Our target is an ACT domain-containing protein from Paenibacillus, and the sequence here may be just one domain of it. The site spans a helix, the neighbouring strands and a stretch near the C-terminus.

Here is the target: MRTHVLSILLERRPQALQRVTGLLSRGNVDVERWVLGMGDEKDEWQVVLAIRADNTGLNWLIQRLDRQLEVTTVTCCDWKDPEIREWVSRVTGLPCERED

And here is our starting design, a helical minibinder of 94 residues: SEKLRKLLERLREILEELKEEFEESDDPDEGVQVIVDANEEMQNTVAEIKEVIEESDDEEENEEVKKIAIEIIEEFQRDILHFLLLINKRSRSQ

Folding the sequences together gives this model.
Amino acid sequence: MRTHVLSILLERRPQALQRVTGLLSRGNVDVERWVLGMGDEKDEWQVVLAIRADNTGLNWLIQRLDRQLEVTTVTCCDWKDPEIREWVSRVTGLPCERED
Amino acid sequence: SEKLRKLLERLREILEELKEEFEESDDPDEGVQVIVDANEEMQNTVAEIKEVIEESDDEEENEEVKKIAIEIIEEFQRDILHFLLLINKRSRSQ
């Protein structure tokens, strides 16, 4: 099992959040970190997750997220990625200095 | 600064109101809406804190405010995830 970072863009609808968290609840994944923020568009949210999963659990989750009509994009990234750190800082409004 | 203290108090208030309103909700759709509304208010308040910090020369106060705000925001994000997972669990426990 390894730590993976997912960036999920989804429609700004309450049911979309329920579908994403439902898949997290059903998957063989441990959610270590969660950030819900606004996406680049006013009608989108962005969720950034840090999860522990093996490749089977990760691939299952990504495939199921991609099938959701309300999910626009799923990207596998790295929490140490400067772009992800900057996004978290923008969403929270504060520097992301405590990671790691 | 009194403005930064009031904004930090607003962050704590939003978090506590979330907990109370979620506990009072029985309908899953209402519970999710409570979370969504609280998250938006949290982000708006954080944006105000950022603006005040950018205009302030008091680095020591700014760092302390950032530290406190981060702690509240982290608790908030953990709580909304926990609440969203609870909604899903109750929907499946029928």

The structures and rankings we will discuss all come from computation, and none reflects a measured affinity.

The binder meets the target with its second and third helices. From helix 2, Val32 and Val36 make nonpolar contacts, while Glu40 pairs with target Arg12. From helix 3, Ile80, Leu81 and Leu84 cover a patch around target Trp34 and Leu36, and Gln77 hydrogen-bonds to the backbone of that same Leu36. Each round mutates the best design so far, which we call the template, and is judged against it.

## Round 1: Pro28Leu/Ile87His

We begin with Pro28Leu/Ile87His, which ranks far lower than the template. Both original residues, in helices 2 and 3 respectively, only graze target Gln18. Leu28 still does, while His87 has no lasting contact. Elsewhere, binder Asp29 gains a hydrogen bond to Gln18, and binder Ile80 loses target Leu36. That lost packing may matter, but these small shifts hardly explain so large a drop.

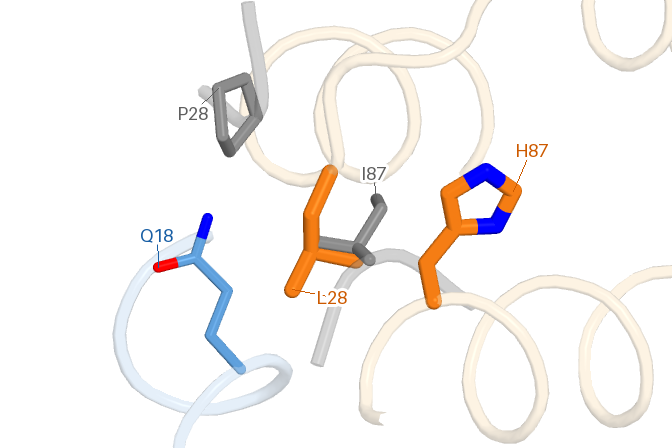
Pro28Leu/Ile87His beside target Gln18, with old side chains in gray, new ones in orange and the target's residues in blue. Each close-up shows one of several predicted models, with close polar atoms joined by dashes; the discussion ignores those that don't recur across predictions.

## Round 2: Ile70Phe

With Ile70Phe, in helix 3, the design ranks about the same, so we keep the template. The isoleucine rests against target Leu94, whereas the phenylalanine finds no regular partner, and binder Ile73 slips off target Thr92. A bigger hydrophobic side chain, by itself, buys no extra packing here.

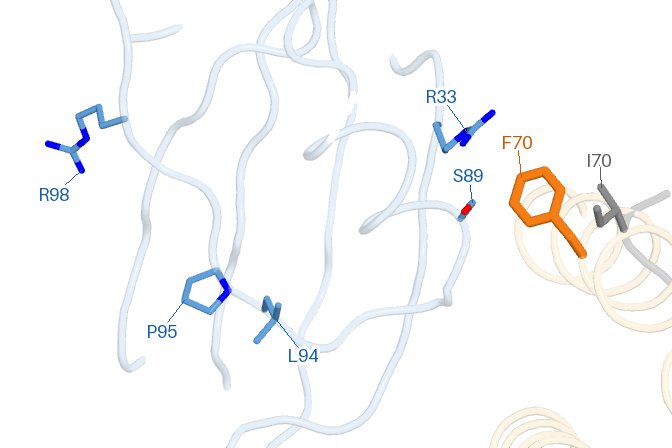
Ile70Phe with target Arg33, Ser89, Leu94, Pro95 and Arg98.

## Round 3: Val34Ile/Arg92Ala

Val34Ile/Arg92Ala leaves the ranking essentially unchanged. Binder position 34, in helix 2, stays clear of the target with either residue. Near the end of helix 3, alanine gives up the arginine's hydrogen bond to target Ser25, while binder Asn88 engages target Thr21 more fully. The Ser25 bond seems dispensable, or at least easily offset.

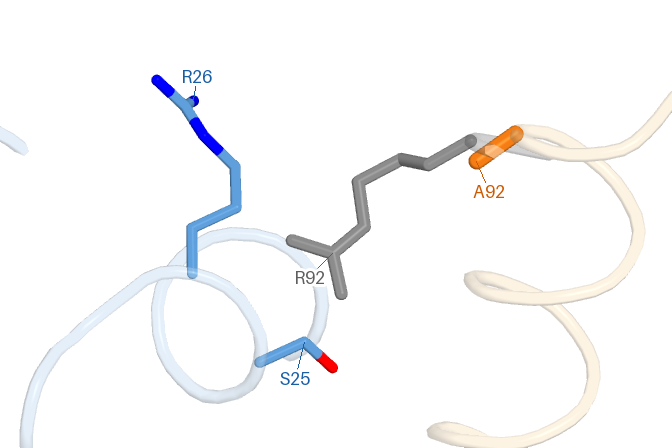
Arg92Ala near target Ser25 and Arg26.

## Round 4: Ile73Thr/Leu84Asn

Next comes Ile73Thr/Leu84Asn, both in helix 3, and it ranks much lower. Thr73 lacks the isoleucine's contact with target Thr92. Asn84 lies against target Leu17 and Thr21 but loses Trp34, which the leucine covers. Polar groups are costly to bury without hydrogen-bond partners, so that is a plausible cause, though we cannot divide the blame between the mutations.

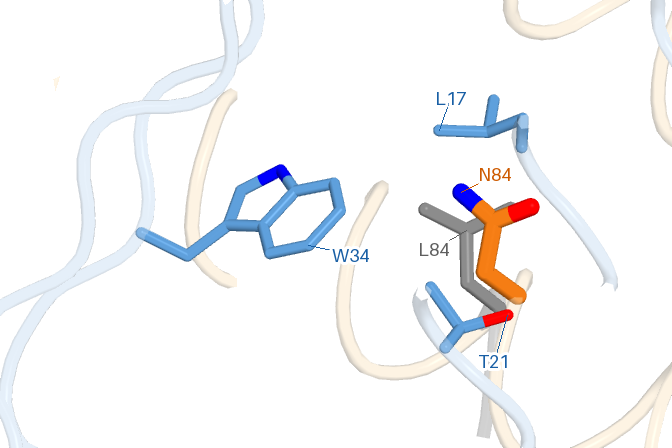
Leu84Asn among target Leu17, Thr21 and Trp34.

## Round 5: Ile70Tyr/Gln77Val

The helix 3 pair Ile70Tyr/Gln77Val ranks far below the template. Beforehand, Ile70 touches target Leu94 and Gln77 bonds to the backbone of target Leu36. Afterwards, the binder cannot be placed reliably, so we have no new contacts to read. Valine cannot make that side-chain hydrogen bond and is a poor helix former, but the tyrosine may contribute too.

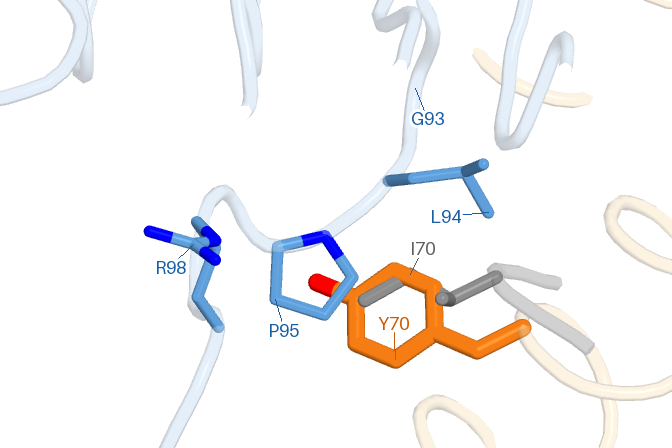
Ile70Tyr with target Gly93, Leu94, Pro95 and Arg98.

## Round 6: Leu81Phe/Arg92Trp

Leu81Phe/Arg92Trp comes out level with the template. Phe81 keeps the leucine's contacts with target Val31 and Trp34 and extends to Thr21 and Leu24. Binder Trp92 loses the bond to target Ser25 and makes nothing stable in its place. Position 81 apparently has room for a ring, although touching more of the target brings this pair no advantage.

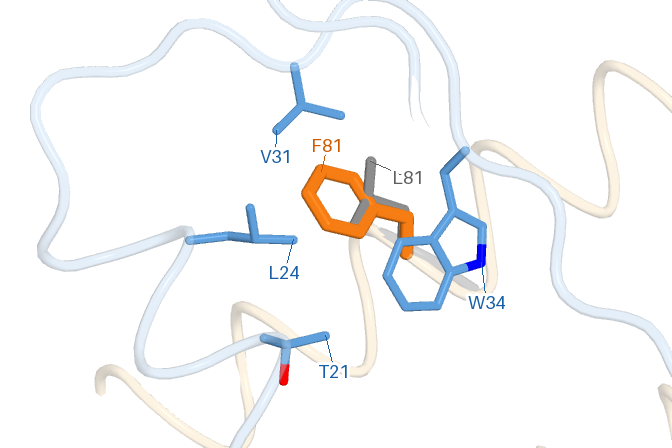
Leu81Phe among target Thr21, Leu24, Val31 and Trp34.

## Round 7: Ile73Pro/Leu84Ala

For Ile73Pro/Leu84Ala, the ranking is sharply lower. Position 73 again loses target Thr92, and the short Ala84 reaches target Thr21 but not Trp34. Proline may also distort helix 3, since it lacks the backbone hydrogen that a helix uses for bonding. Notice that round 4 loses the same contacts through different chemistry, which suggests that at least one of these large hydrophobic residues is needed.

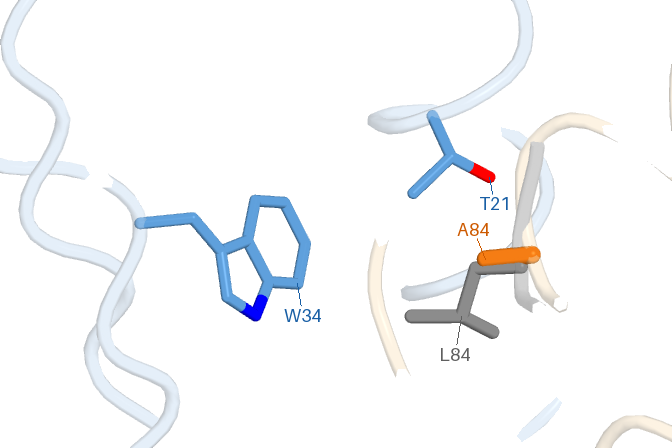
Leu84Ala beside target Thr21 and Trp34.

## Round 8: Leu81Arg/Leu85Pro

Now take Leu81Arg/Leu85Pro, which ranks far lower. In the template, Leu81 sits against target Val31 and Trp34, and Leu85 brushes Thr21 and Ser25. The mutant yields no trustworthy arrangement of the complex. A charge in a nonpolar patch and a proline inside helix 3 are both reasonable suspects.

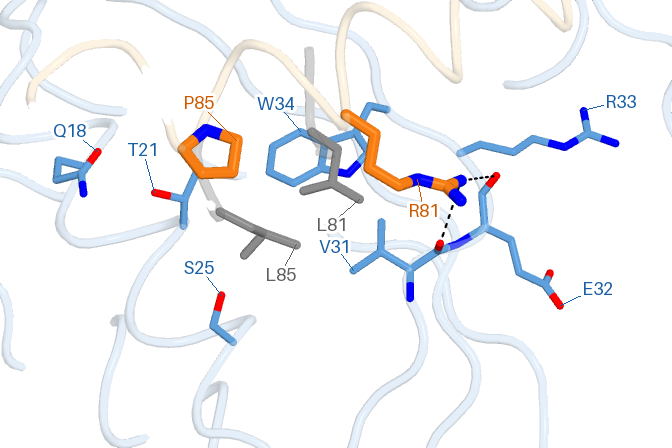
Leu81Arg/Leu85Pro with target residues including Thr21, Ser25, Val31 and Trp34.

## Round 9: Val36Met/Gln77Phe

Val36Met/Gln77Phe ranks lower by a wide margin. Met36 keeps target Trp45 and adds Leu17 and Leu36. Phe77 lies on target Val35 and Leu36, but the glutamine's backbone hydrogen bond is gone, and binder Ile73 and Ile80 lose their packing. Perhaps the added bulk displaces these neighbours, or perhaps the strand needs its polar partner. Both replacements of Gln77 so far accompany a large drop, though neither is tested alone.

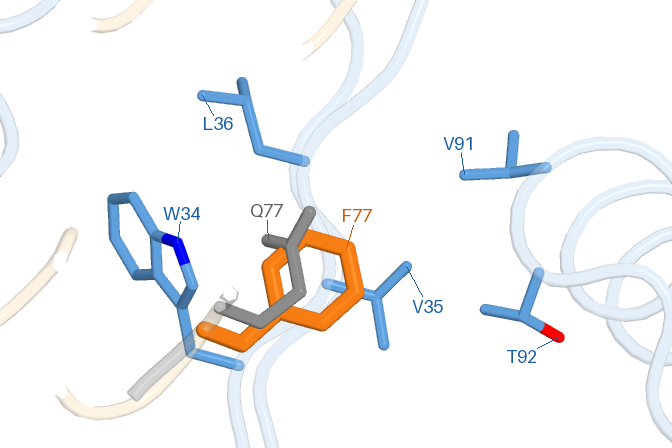
Gln77Phe with target Trp34, Val35, Leu36, Val91 and Thr92.

## Round 10: Glu40Trp/Asn88Gln

The ranking holds steady with Glu40Trp/Asn88Gln. In helix 2, Trp40 forfeits the salt bridge to target Arg12 and settles on nothing else. In helix 3, Gln88 trades the asparagine's hydrogen bond to target Thr21 for one to the backbone of Gln18, while lying against Thr21 and Gly22. These polar contacts look negotiable, unless a gain at one position hides a loss at the other.

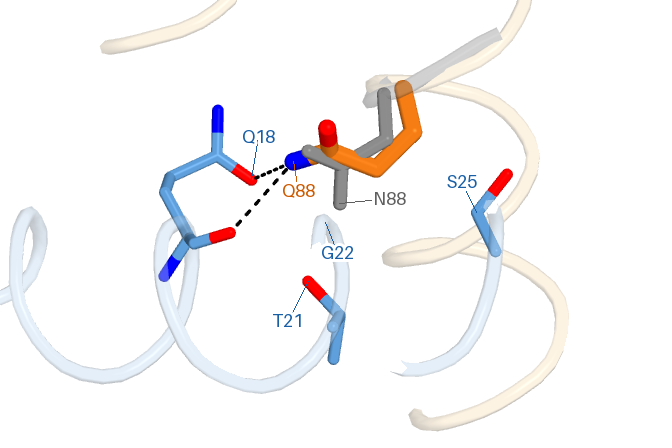
Asn88Gln alongside target Gln18, Thr21, Gly22 and Ser25.

## Round 11: Asp29Glu

Asp29Glu, early in helix 2, ranks no higher or lower to speak of. The aspartate only skims target Gln18, and the longer glutamate carries the same charge without any persistent contact. Little seems to depend on this difference, and our template is still the starting design.

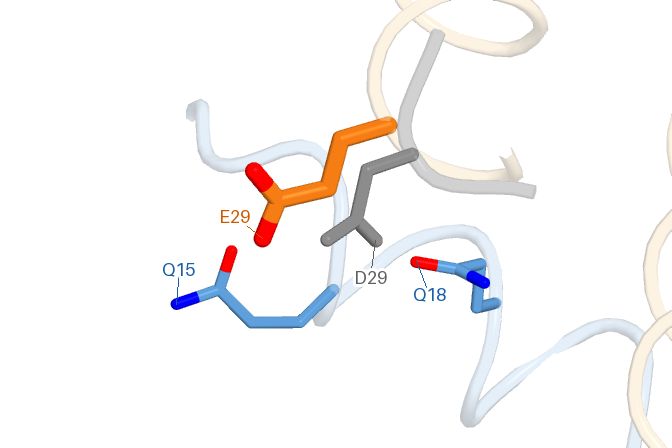
Asp29Glu near target Gln15 and Gln18.

## Round 12: Ala69Asn/Ile70Phe

Ala69Asn/Ile70Phe, in helix 3, ranks higher and becomes the template. Where Ile70 meets only target Leu94, Phe70 covers both Thr92 and Leu94. Asn69 lightly touches target Thr92 and Gly93, which the alanine does not.

Remember that the same phenylalanine, alone, makes no difference to the ranking in round 2. Adding Asn69 therefore matters, perhaps by helping the ring settle, but we do not know whether it would help without Phe70.

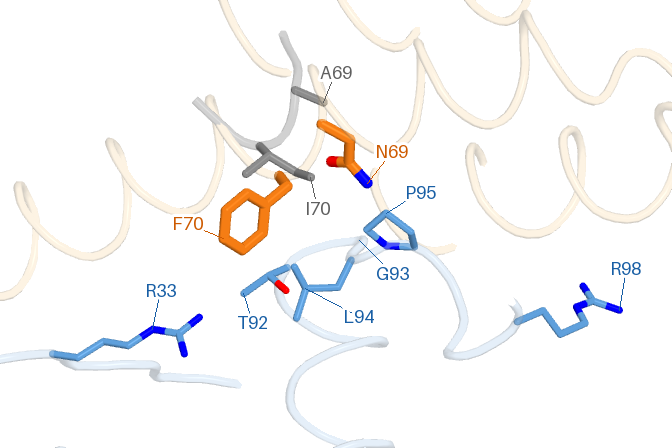
Ala69Asn/Ile70Phe with target residues including Thr92, Gly93 and Leu94.

## Round 13: Val32Leu/Asn39His

Over in helix 2, Val32Leu/Asn39His ranks higher, and we carry both mutations forward. Leu32 meets target Pro14 and Gln18, just as valine does. In the outgoing template, Asn39 merely leans on target Leu36, without the backbone hydrogen bond it has in the starting design. His39 makes that bond and also reaches target Gly37.

Other binder residues gain packing too: Val36 on target Pro14, Lys66 on Leu94, and Asn88 on Gly22. The whole binder may be seated more snugly, and the credit belongs to the pair.

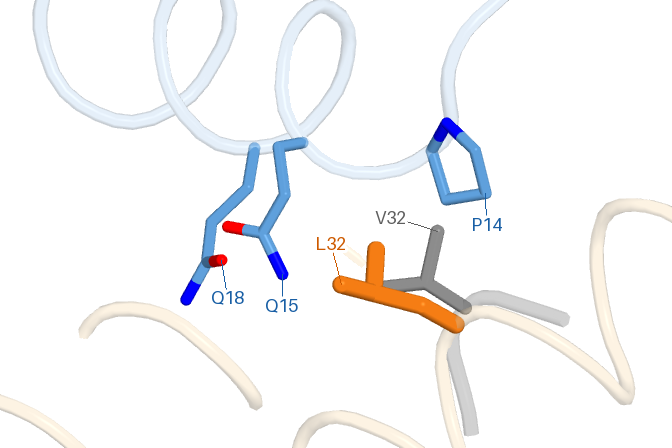
Val32Leu beside target Pro14, Gln15 and Gln18.

## Round 14: Glu74Met

Glu74Met, in helix 3, ranks on a par with the template and is not kept. The glutamate forms a salt bridge with target Arg33, while the methionine makes only glancing contact with target Thr92. Exposed salt bridges often contribute little because water competes for both charges, and that may be the case here.

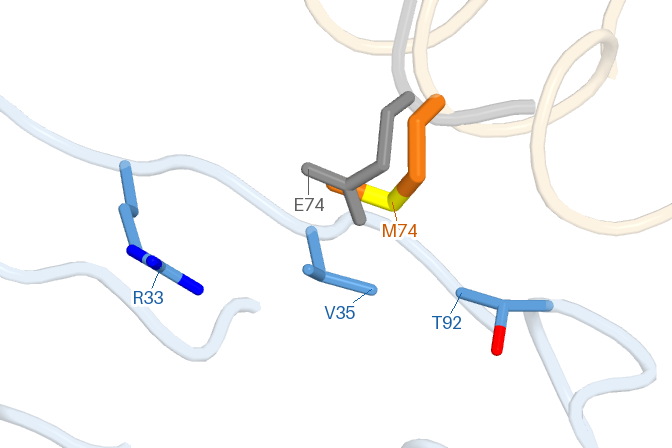
Glu74Met with target Arg33, Val35 and Thr92.

## Round 15: Lys66Glu

Reversing a charge in helix 3 with Lys66Glu gives a design that ranks higher, and this is our new template. The lysine lies along target Leu94 and Pro95. The glutamate keeps Pro95 and forms a salt bridge with target Arg98, against which binder Glu63 now also rests. Because this mutation stands alone, we can credit it, most likely for offering the arginine an opposite charge in place of a like one.

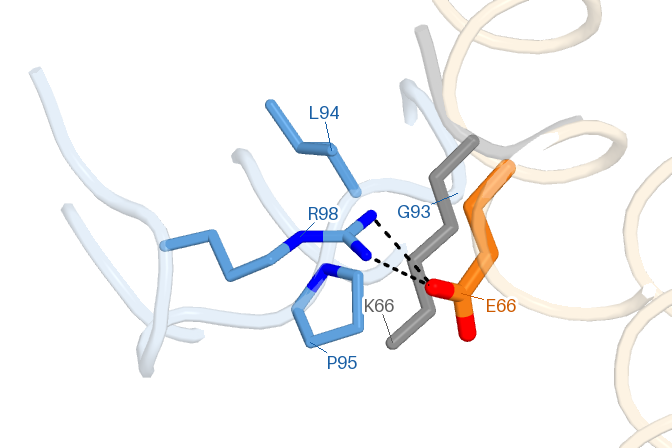
Lys66Glu beside target Gly93, Leu94, Pro95 and Arg98.

## Round 16: His39Ile/Glu66Leu

With His39Ile/Glu66Leu, the design ranks much lower. Ile39 still touches target Leu36 but loses the backbone hydrogen bond and Gly37. Leu66 still touches target Pro95 but cannot pair with Arg98. Binder Glu63 and Ile80 also lose their packing, and a new bond from binder Asn69 to the backbone of target Thr92 does not rescue the design. Nonpolar contact seems a poor substitute for polar pairing at one or both positions.

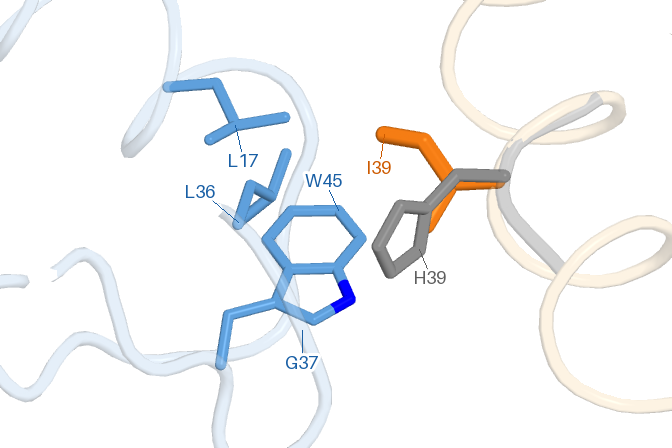
His39Ile among target Leu17, Leu36, Gly37 and Trp45.

## Round 17: Gln43Met

Gln43Met, in helix 2, ranks about even, so the template stays. Although Gln43 bonds to the backbone of target Leu36 in the starting design, it has no consistent contact by now. Methionine picks up target Val91, but that extra packing appears to count for little.

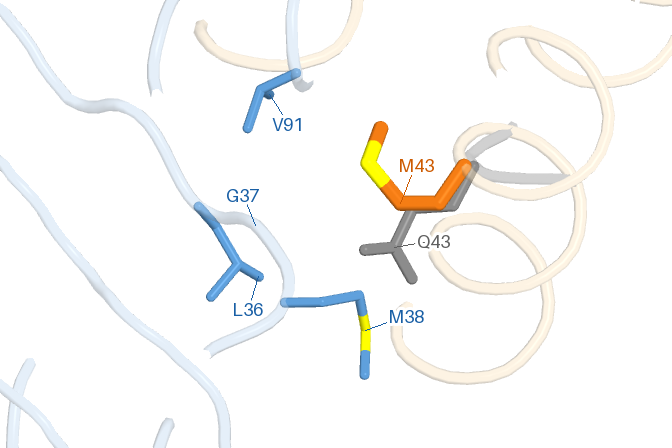
Gln43Met with target Leu36, Gly37, Met38 and Val91.

## Round 18: Glu63Arg/Ser91Ala

Glu63Arg/Ser91Ala, at opposite ends of helix 3, ranks much the same and is left behind. Glu63 is modelled here both resting on target Arg98 and forming a salt bridge with it, and Arg63 does neither. Binder position 91 grazes target Gln18 as serine or alanine. An acid at 63 thus seems optional, possibly because binder Glu66 is already there to partner the arginine.

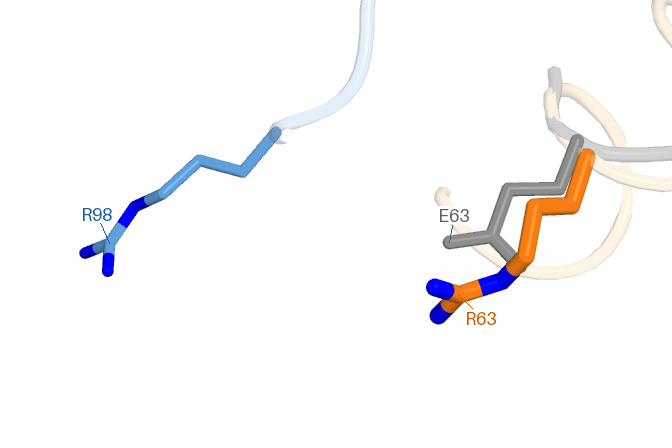
Glu63Arg near target Arg98.

## The final design

Our best design is the template from round 15, carrying Val32Leu/Asn39His/Lys66Glu/Ala69Asn/Ile70Phe. It ranks far higher than the start, and its interface is predicted with confidence.

Here is its sequence: SEKLRKLLERLREILEELKEEFEESDDPDEGLQVIVDAHEEMQNTVAEIKEVIEESDDEEENEEVEKINFEIIEEFQRDILHFLLLINKRSRSQ

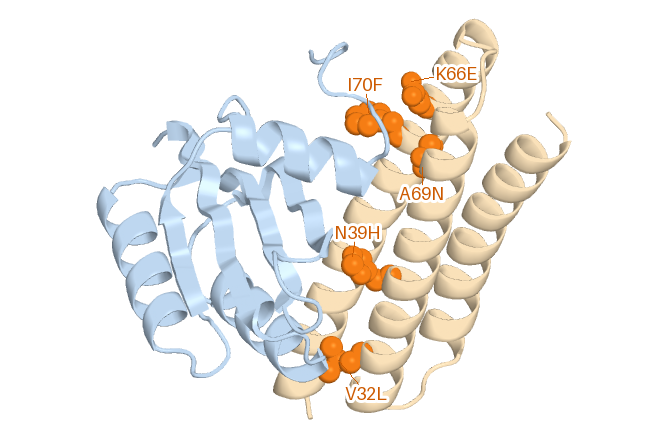
The whole final complex, with the target in pale blue, the binder in pale orange and the side chains that differ from the start as orange spheres.

So what does this target want from a binder? The predictions favor a hydrophobic face on helix 3, with Ile80, Leu81 and Leu84 over target Val31, Trp34 and Leu36, and Ile73 against target Thr92. Helix 2 extends that face with Leu32 and Val36, around target Pro14 and Trp45. Beside this packing, they favor side chains that can hydrogen-bond to the backbone of target Leu36, here His39 and Gln77. Toward the target's C-terminus, they favor Phe70 together with Asn69, and an acid at binder position 66 facing target Arg98.

They are more relaxed about the salt bridges from binder positions 40, 63 and 74, and about the hydrogen bond from binder Arg92. What they disfavor we know only from paired mutations: prolines within helix 3, small or polar residues at 73 and 84, a charge at 81, hydrophobic replacements at 39, 66 and 77, and, for unclear reasons, Pro28Leu/Ile87His. The best-ranked designs keep the hydrophobic patch covered while giving the target's strand backbone and Arg98 suitable polar partners.